# Pairing a minibinder with an exposed strand of tRNA-guanine(15) transglycosylase

The exposed edge of a β-strand poses a double chemical problem. Its backbone needs hydrogen-bond partners in precise positions, while the side chains around it need neighbours of suitable shape and charge. At this site on archaeal tRNA-guanine(15) transglycosylase, such an edge lies beside a short helix, and greasy side chains mingle with lysines and aspartates. Nothing here is measured in a lab: structures and outcomes alike are computed.

Target sequence, possibly one domain of the enzyme: MKIKSRNVLRKTDEKALINDIVEAFGDASAFINKKLEHVATDEWEFIFVEGESMLFKVEGKVFPTVKGALRLNPARRRVVVDPGAVKFLINGADVMGPGVVEADPSIKEGDLVIVVEKAHGKALAIGRALVAGNEMPGKKGKAVKSIHYVGDELWNLEQK

Starting binder: MKKQLTIERGGNQFLVTLGDEKKIVPASGLMDLLDEIFKENKNIAISKKERKIFPKILSKEDYKTLKSLMKKHGENIIYDN

Predicted complex (target, then binder):
């Protein structure tokens, strides 16, 4: 993955980003009075916060990376799985409904979500909800399509 | 054309791989997932090595169910050596 451009956000873009984060997660304090940069690569667009790849753009929407989720520890958009799933999540596996312990009931089909393990709440993957959050726990069928996970190319992006 | 099916157990979770697709499921959802895979796909290859693993990683009841599903969807399955 190769960086193509890197620029400090304009104030209007920063304001729009803050509003989007507040709408999605209810709190944008981690981004206030921080150096925010738009970084484009050949595969992904990011928002770097103080030089770290904290957010990325997925289908026109900005969302935390796994590194971002680990630092921000958002309370919303969480899909909780058994700790036994960690080994397979870091290989890019999709999550099936029977494997979901609990999920944020505000999640709608098509939403970006954070897959976390139950024991410590640590983020392991970012995915797309294939059903609503209240339809995930214990239900037959697909729950989350994996997009980005610990150990993938995005996770391994060099940053400063 | 053919896609290799593998099943790996990791504690209380299973990884089911069909070609490049990977899905995580606990034991309680494994047979439903496999039924869906066998129903929706053609040319599913299962090697002799993989078939020998199934009774080692599955409960007696689940292994019996798996054999039944493989017979039910036999037209979609290729038995590799």
């Amino acid at each position: 993955m190769k960086i193509k451009s890197r620029n400090v956000l304009r104030k209007t873009d920063e304001k729009a980003l803050i509003n989007d984060i507040v709408e999605a997660f209810g709190d944008a304090s981690a981004f206030i009075n921080k150096k925010l940069e738009h970084v484009a690569t050949d595969e992904w667009e990011f928002i770097f916060v103080e030089g770290e790849s904290m957010l990325f753009k997925v289908e026109g929407k900005v969302f935390p990376t796994v590194k971002g989720a680990l630092r921000l520890n958002p309370a919303r958009r969480r899909v909780v799985v058994d700790p036994g799933a960690v080994k397979f999540l870091i290989n890019g596996a999709d999550v099936m409904g029977p494997g979901v312990v609990e999920a944020d009931p505000s999640i709608k089909e098509g939403d970006l979500v954070i897959v976390v393990e139950k024991a410590h709440g640590k983020a392991l993957a970012i995915g797309r909800a294939l059903v609503a959050g209240n339809e995930m726990p214990g239900k037959k069928g697909k729950a989350v399509k994996s997009i980005h996970y610990v150990g993938d190319e995005l996770w391994n992006l060099e940053q400063k | 054309m053919k896609k290799q099916l593998t099943i790996e157990r990791g504690g209380n979770q299973f990884l089911v791989t069909l070609g490049d697709e990977k899905k995580i499921v606990p034991a309680s959802g494994l047979m439903d997932l496999l039924d869906e895979i066998f129903k929706e796909n053609k040319n599913i290859a299962i090697s002799k090595k993989e078939r020998k693993i199934f009774p080692k990683i599955l409960s007696k009841e689940d292994y019996k169910t798996l054999k039944s599903l493989m017979k039910k969807h036999g037209e979609n399955i290729i038995y590799d050596n």

The binder has 81 residues, so every higher number below belongs to the target. Its third strand pairs with the target through backbone hydrogen bonds, Lys22 to Asp94 and Ile24 to both Asp94 and Met96. Its first two strands cover the target helix around Phe88, and its first helix reaches Met96 and Lys140. Each variant is made from the best design so far, the incumbent, and compared with it.

## The surface around target Met96 and Pro98

The predicted binding outcome for Val25Tyr, against the incumbent, is a large loss. Val25, on the binder's third strand, rests against the target's Met96 and Pro98. With tyrosine there, no reliable bound arrangement emerges, perhaps because the ring is too bulky to sit so close to the paired strands.

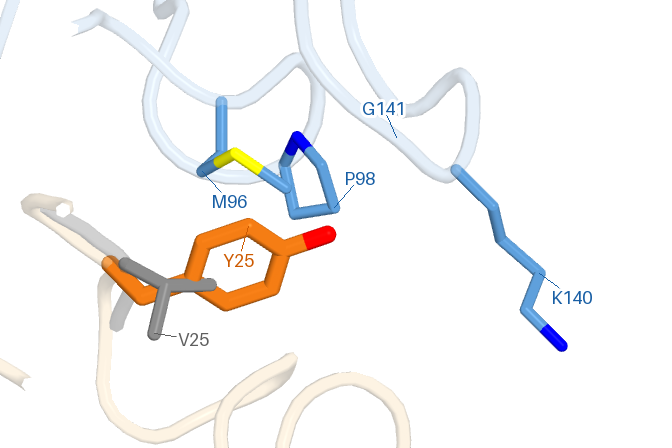
Val25Tyr, with the old side chain in gray, the new one in orange, and target Met96, Pro98, Lys140 and Gly141 in blue. In every panel, a dashed line is a polar contact in that particular model; only those that persist from model to model count as bonds in the text.

The next variant carries Ser28Lys, and the computed verdict is neutral for binding. Ser28, in the binder's first helix, only grazes the target's Pro98, whereas lysine lies against it. The added contact brings no clear benefit, so serine stays.

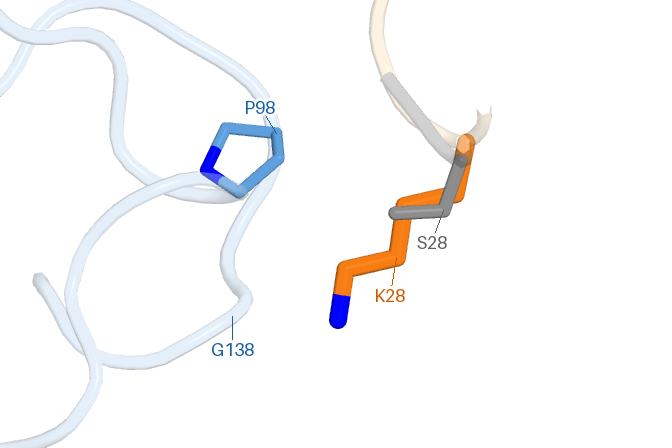
Ser28Lys beside target Pro98 and Gly138.

Another change is made to that helix, Leu33Ile, and predicted binding declines steeply. Leu33 contacts the target's Met96, but the isoleucine variant cannot be placed with confidence. The two side chains are the same size, which suggests that shape matters here.

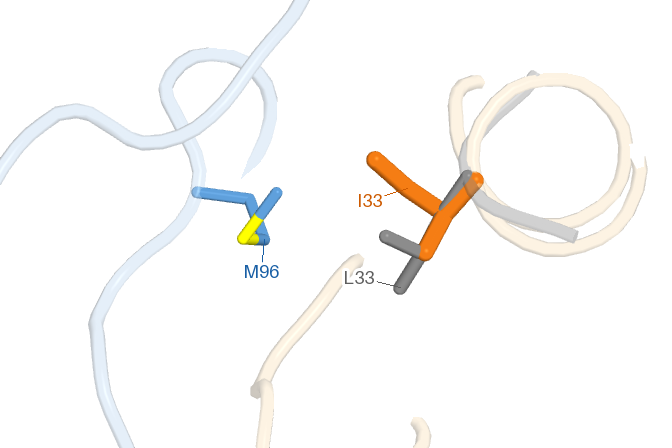
Leu33Ile beside target Met96.

## The Phe88 helix and the rim of the site

For Glu8Ala, Gly10Ser, Asn12Phe and Leu15Phe together, the modelled result is a heavy loss. In the incumbent, Glu8 forms a salt bridge with the target's Lys87 and joins Leu15 against Phe88. Gly10 skims Gly84 and Phe88, while Asn12, in a loop, hydrogen-bonds to Asp82. The variant has no dependable docking. Trading polar groups away and adding two rings may spoil the fit, but no single change can be blamed.

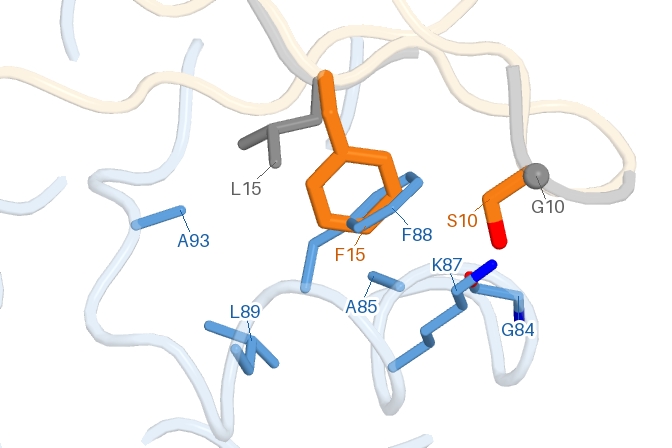
Gly10Ser and Leu15Phe, laid onto the earlier design's pose, near target Gly84, Lys87 and Phe88.

Glu8Pro is predicted to be strongly destabilizing for binding. The glutamate that meets the target's Lys87 and Phe88 is gone, and the binder's position becomes uncertain. Proline lacks a backbone NH and restricts the chain's geometry, so it may distort the first strand itself.

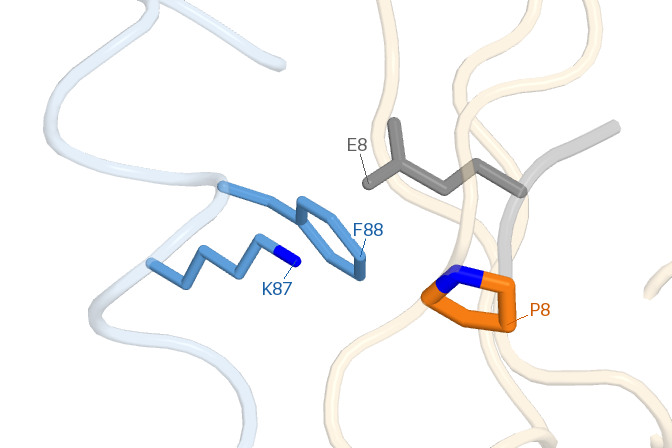
Glu8Pro, laid onto the earlier design's pose, with target Lys87 and Phe88.

The binder next receives Ser28Asp, and the computed outcome is a sharp decline. Serine's faint contact with the target's Pro98 hardly explains why this variant finds no clear placement. Since lysine is tolerated here, the trouble may be negative charge or a buried carboxylate.

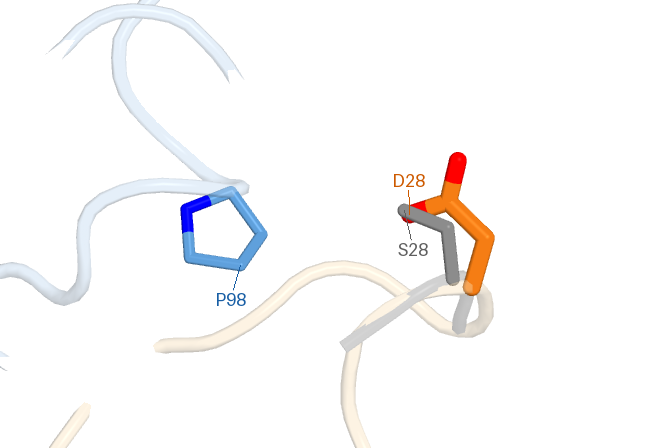
Ser28Asp beside target Pro98.

## The binder's sheet, from Phe88 to Lys142

With Gly10Asn, Lys23Gln and Val25Thr, the predicted outcome for binding is a gain. Asn10, on the first strand, hydrogen-bonds to the backbone of the target's Gly84 and leans on Lys87 and Phe88, where glycine offered almost nothing. Gln23 keeps the Met96 contact and settles against Lys142, removing a close approach of two positive charges. Thr25, similar to valine in shape, retains Met96 but gives up Pro98. The new hydrogen bond and the relief of repulsion are both plausible causes, and all three changes enter the incumbent.

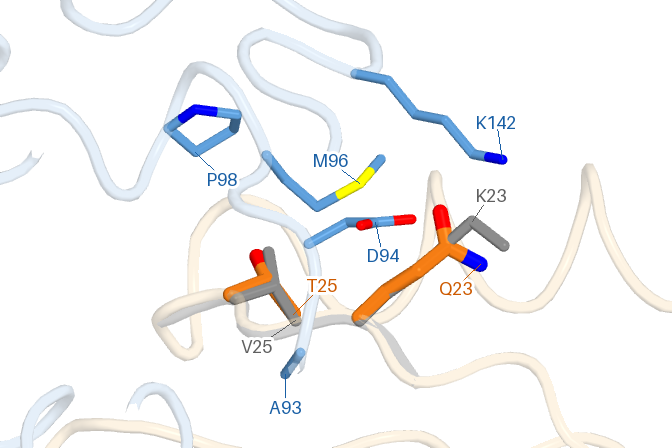
Lys23Gln and Val25Thr with target Asp94, Met96, Pro98 and Lys142.

Phe14Val, Gln23Arg and Ile24Arg come next, and the modelled verdict is severely destabilizing for binding. Phe14, on the second strand, only brushes the target's Phe88, but Ile24 nestles among Ala85, Phe88, Leu89 and Ala93. Arginine at 24 would push a charge into that hydrophobic patch, while arginine at 23 would restore a positive charge beside Lys142. Either could account for the lack of a convincing complex.

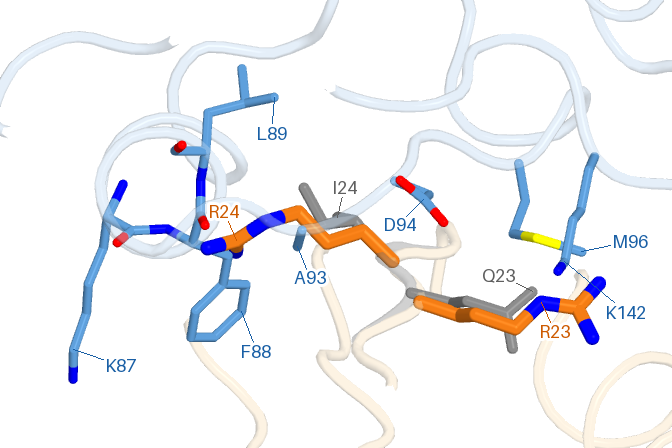
Ile24Arg and Gln23Arg, laid onto the earlier design's pose, with target Phe88, Leu89, Met96 and Lys142.

The changes Glu8Asn, Asn12Asp, Leu15Asn and Glu21Asp are made together, and predicted binding improves. Asn8 and Asn15 both touch the target's Phe88, as their predecessors did, though the salt bridge to Lys87 disappears. Position 12 loses what had become a marginal contact with Asp82, and position 21, on the third strand, has no lasting contact before or after. These contacts do not explain the gain, but they show that the salt bridge is dispensable in this setting. All four changes are carried forward.

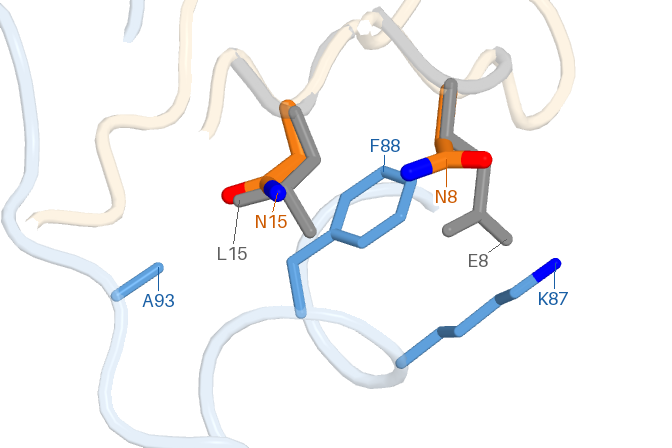
Glu8Asn and Leu15Asn with target Lys87, Phe88 and Ala93.

## The paired strand and its neighbours

Set against this incumbent, Glu36Leu gives a large computed loss. Glu36, in the first helix, makes only glancing contact with the target's Met96. Leucine might seem a natural partner for methionine, yet the variant has no trustworthy bound position. So slight a contact leaves the cause unclear.

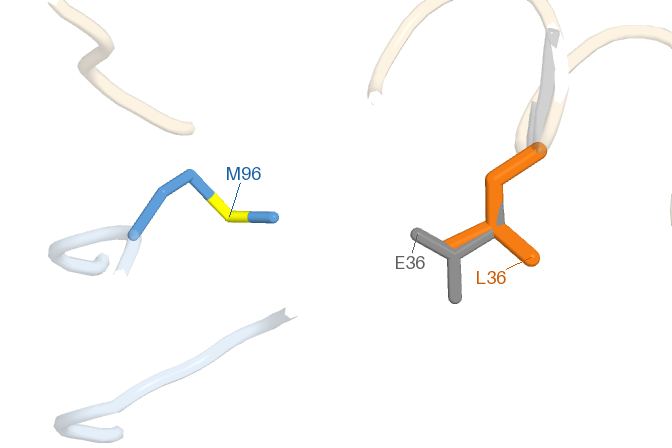
Glu36Leu, laid onto the earlier design's pose, near target Met96.

For Asn8Ile, Lys22His, Ile24Ala and Asp32Phe, the prediction is strong destabilization of binding. In the incumbent, Asn8 touches the target's Phe88, Lys22 hydrogen-bonds to the Asn91 backbone and lies along Ala93, and Asp32 meets Lys140. The variant's placement is unresolved. Alanine would leave much of Ile24's hydrophobic patch uncovered, and histidine may not reach Asn91, though the four effects cannot be separated.

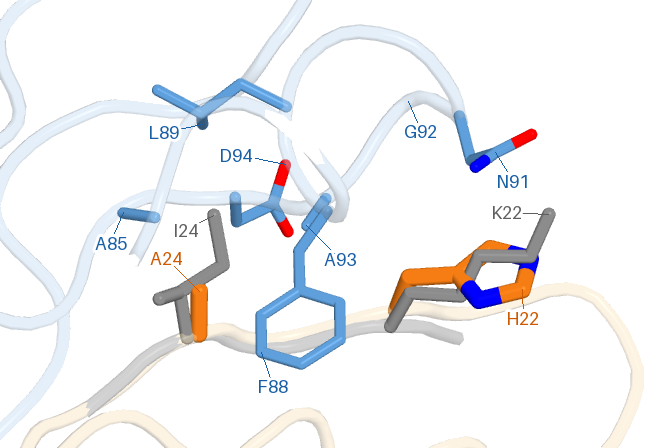
Ile24Ala and Lys22His with target Phe88, Leu89, Asn91 and Ala93.

A single change follows, Gln23Met, and the modelled outcome for binding is an improvement. Methionine touches the same target residues as glutamine, Met96 and Lys142. Its flexible, nonpolar chain probably suits Met96 and the hydrocarbon stem of Lys142 better, with no amide to strip of water. Met23 joins the incumbent.

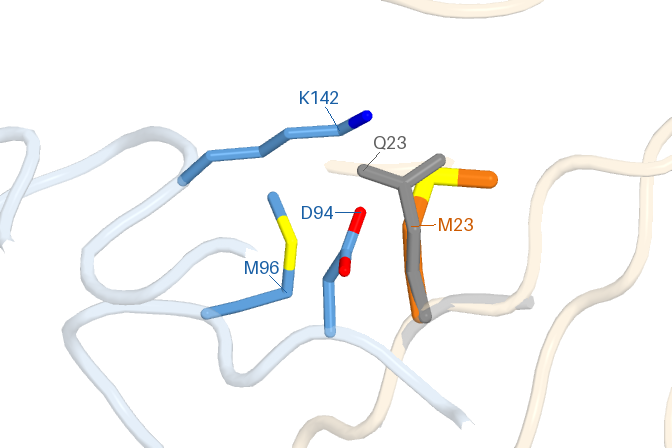
Gln23Met with target Asp94, Met96 and Lys142.

The predicted result for Gln13Arg, Lys22Tyr, Met23Val and Ile24Val is a major loss. Gln13, on the second strand, normally rests on the target's Asp82 and Gly84, and the other three residues form the heart of the paired strand. No reliable complex is found. Valines favor strands, but these shorter side chains may underfill the surfaces at Met96 and Phe88, and tyrosine may forfeit the bond to Asn91.

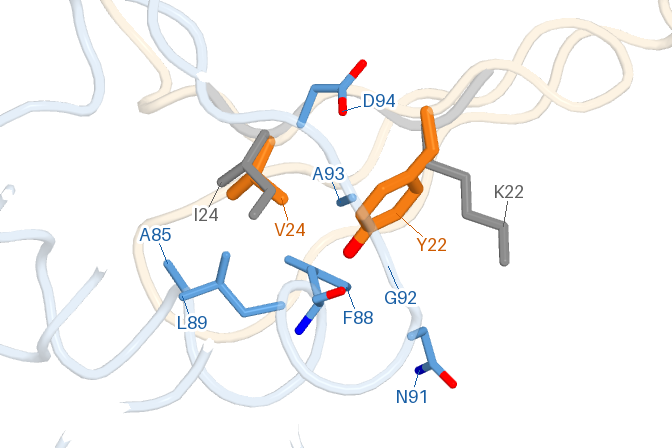
Ile24Val and Lys22Tyr, laid onto the earlier design's pose, with target Phe88, Leu89, Asn91 and Ala93.

On Leu33Phe, the computed verdict is highly destabilizing for binding. Phenylalanine still contacts the target's Met96, so keeping a contact is not enough. With isoleucine also faring badly, the likely lesson is that this helix position needs leucine's particular shape.

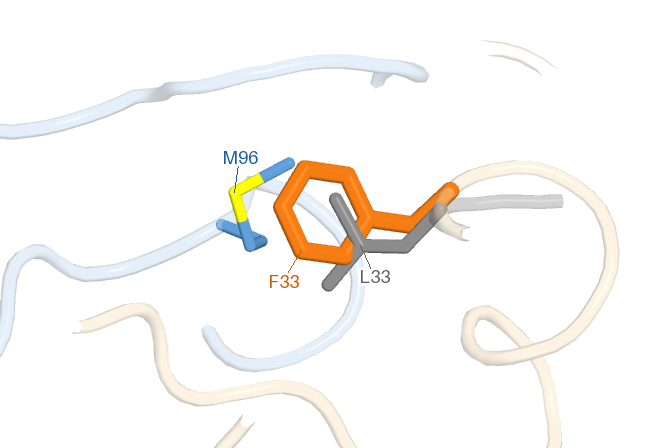
Leu33Phe beside target Met96.

Pro26Leu is introduced, and predicted binding falls a long way. Pro26, on the third strand, fits against the target's Pro98 and Gly99, whereas the leucine variant has no well-defined placement. Proline's compact ring may both match this surface and steady the backbone.

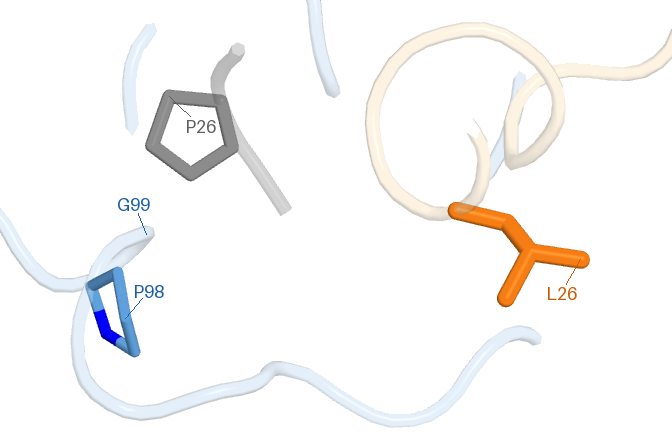
Pro26Leu, laid onto the earlier design's pose, with target Pro98 and Gly99.

For Phe14Met, Asn15Met and Lys22Phe, the expected binding outcome is a large loss. In the incumbent, Asn15 lies against the target's Phe88, Phe14 skims it, and Lys22 bonds to the Asn91 backbone. The variant cannot be docked reliably. A phenylalanine side chain cannot donate that hydrogen bond, which is one possible cause, though the methionines may also contribute.

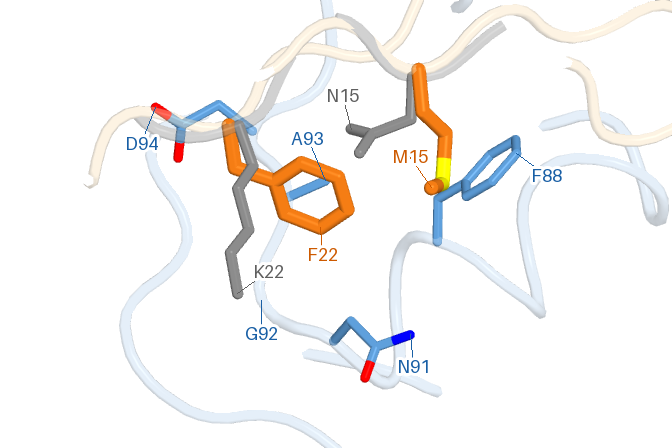
Lys22Phe and Asn15Met, laid onto the earlier design's pose, with target Phe88, Asn91, Ala93 and Asp94.

## The whole interface

The best design carries Glu8Asn, Gly10Asn, Asn12Asp, Leu15Asn, Glu21Asp, Lys23Met and Val25Thr. It is predicted to bind far better than the starting design, and its interface is modelled with confidence.

Final binder: MKKQLTINRNGDQFNVTLGDDKMITPASGLMDLLDEIFKENKNIAISKKERKIFPKILSKEDYKTLKSLMKKHGENIIYDN

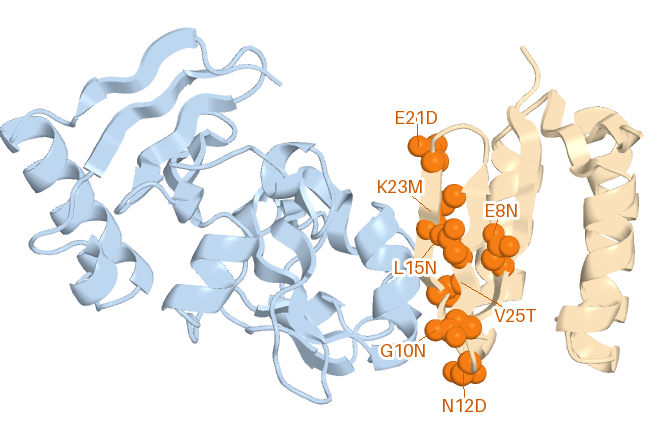
The final complex, with the target in pale blue, the binder in pale orange, and side chains that differ from the start as orange spheres.

The predictions favor a binder strand that pairs with the backbone of the target's Asp94 and Met96. Along that strand, they favor lysine at 22 to reach Asn91 and isoleucine at 24 to fill the patch around Phe88 and Leu89, although both are replaced only alongside other changes. Position 23 does best with a long, uncharged side chain between Met96 and Lys142, and methionine there is the only gain traced to a single change. Position 25 suits a small branched residue, 26 proline, and 33 leucine.

Over the target's Phe88 helix, modest polar side chains serve well: asparagines at binder positions 8, 10 and 15, and glutamine at 13. The predictions argue against proline at 8, tyrosine at 25, aspartate at 28 and leucine at 36, and less directly against positive charge at 23 or 24. Above all, they favor a close match of shape around the paired strand over simply adding hydrophobic bulk.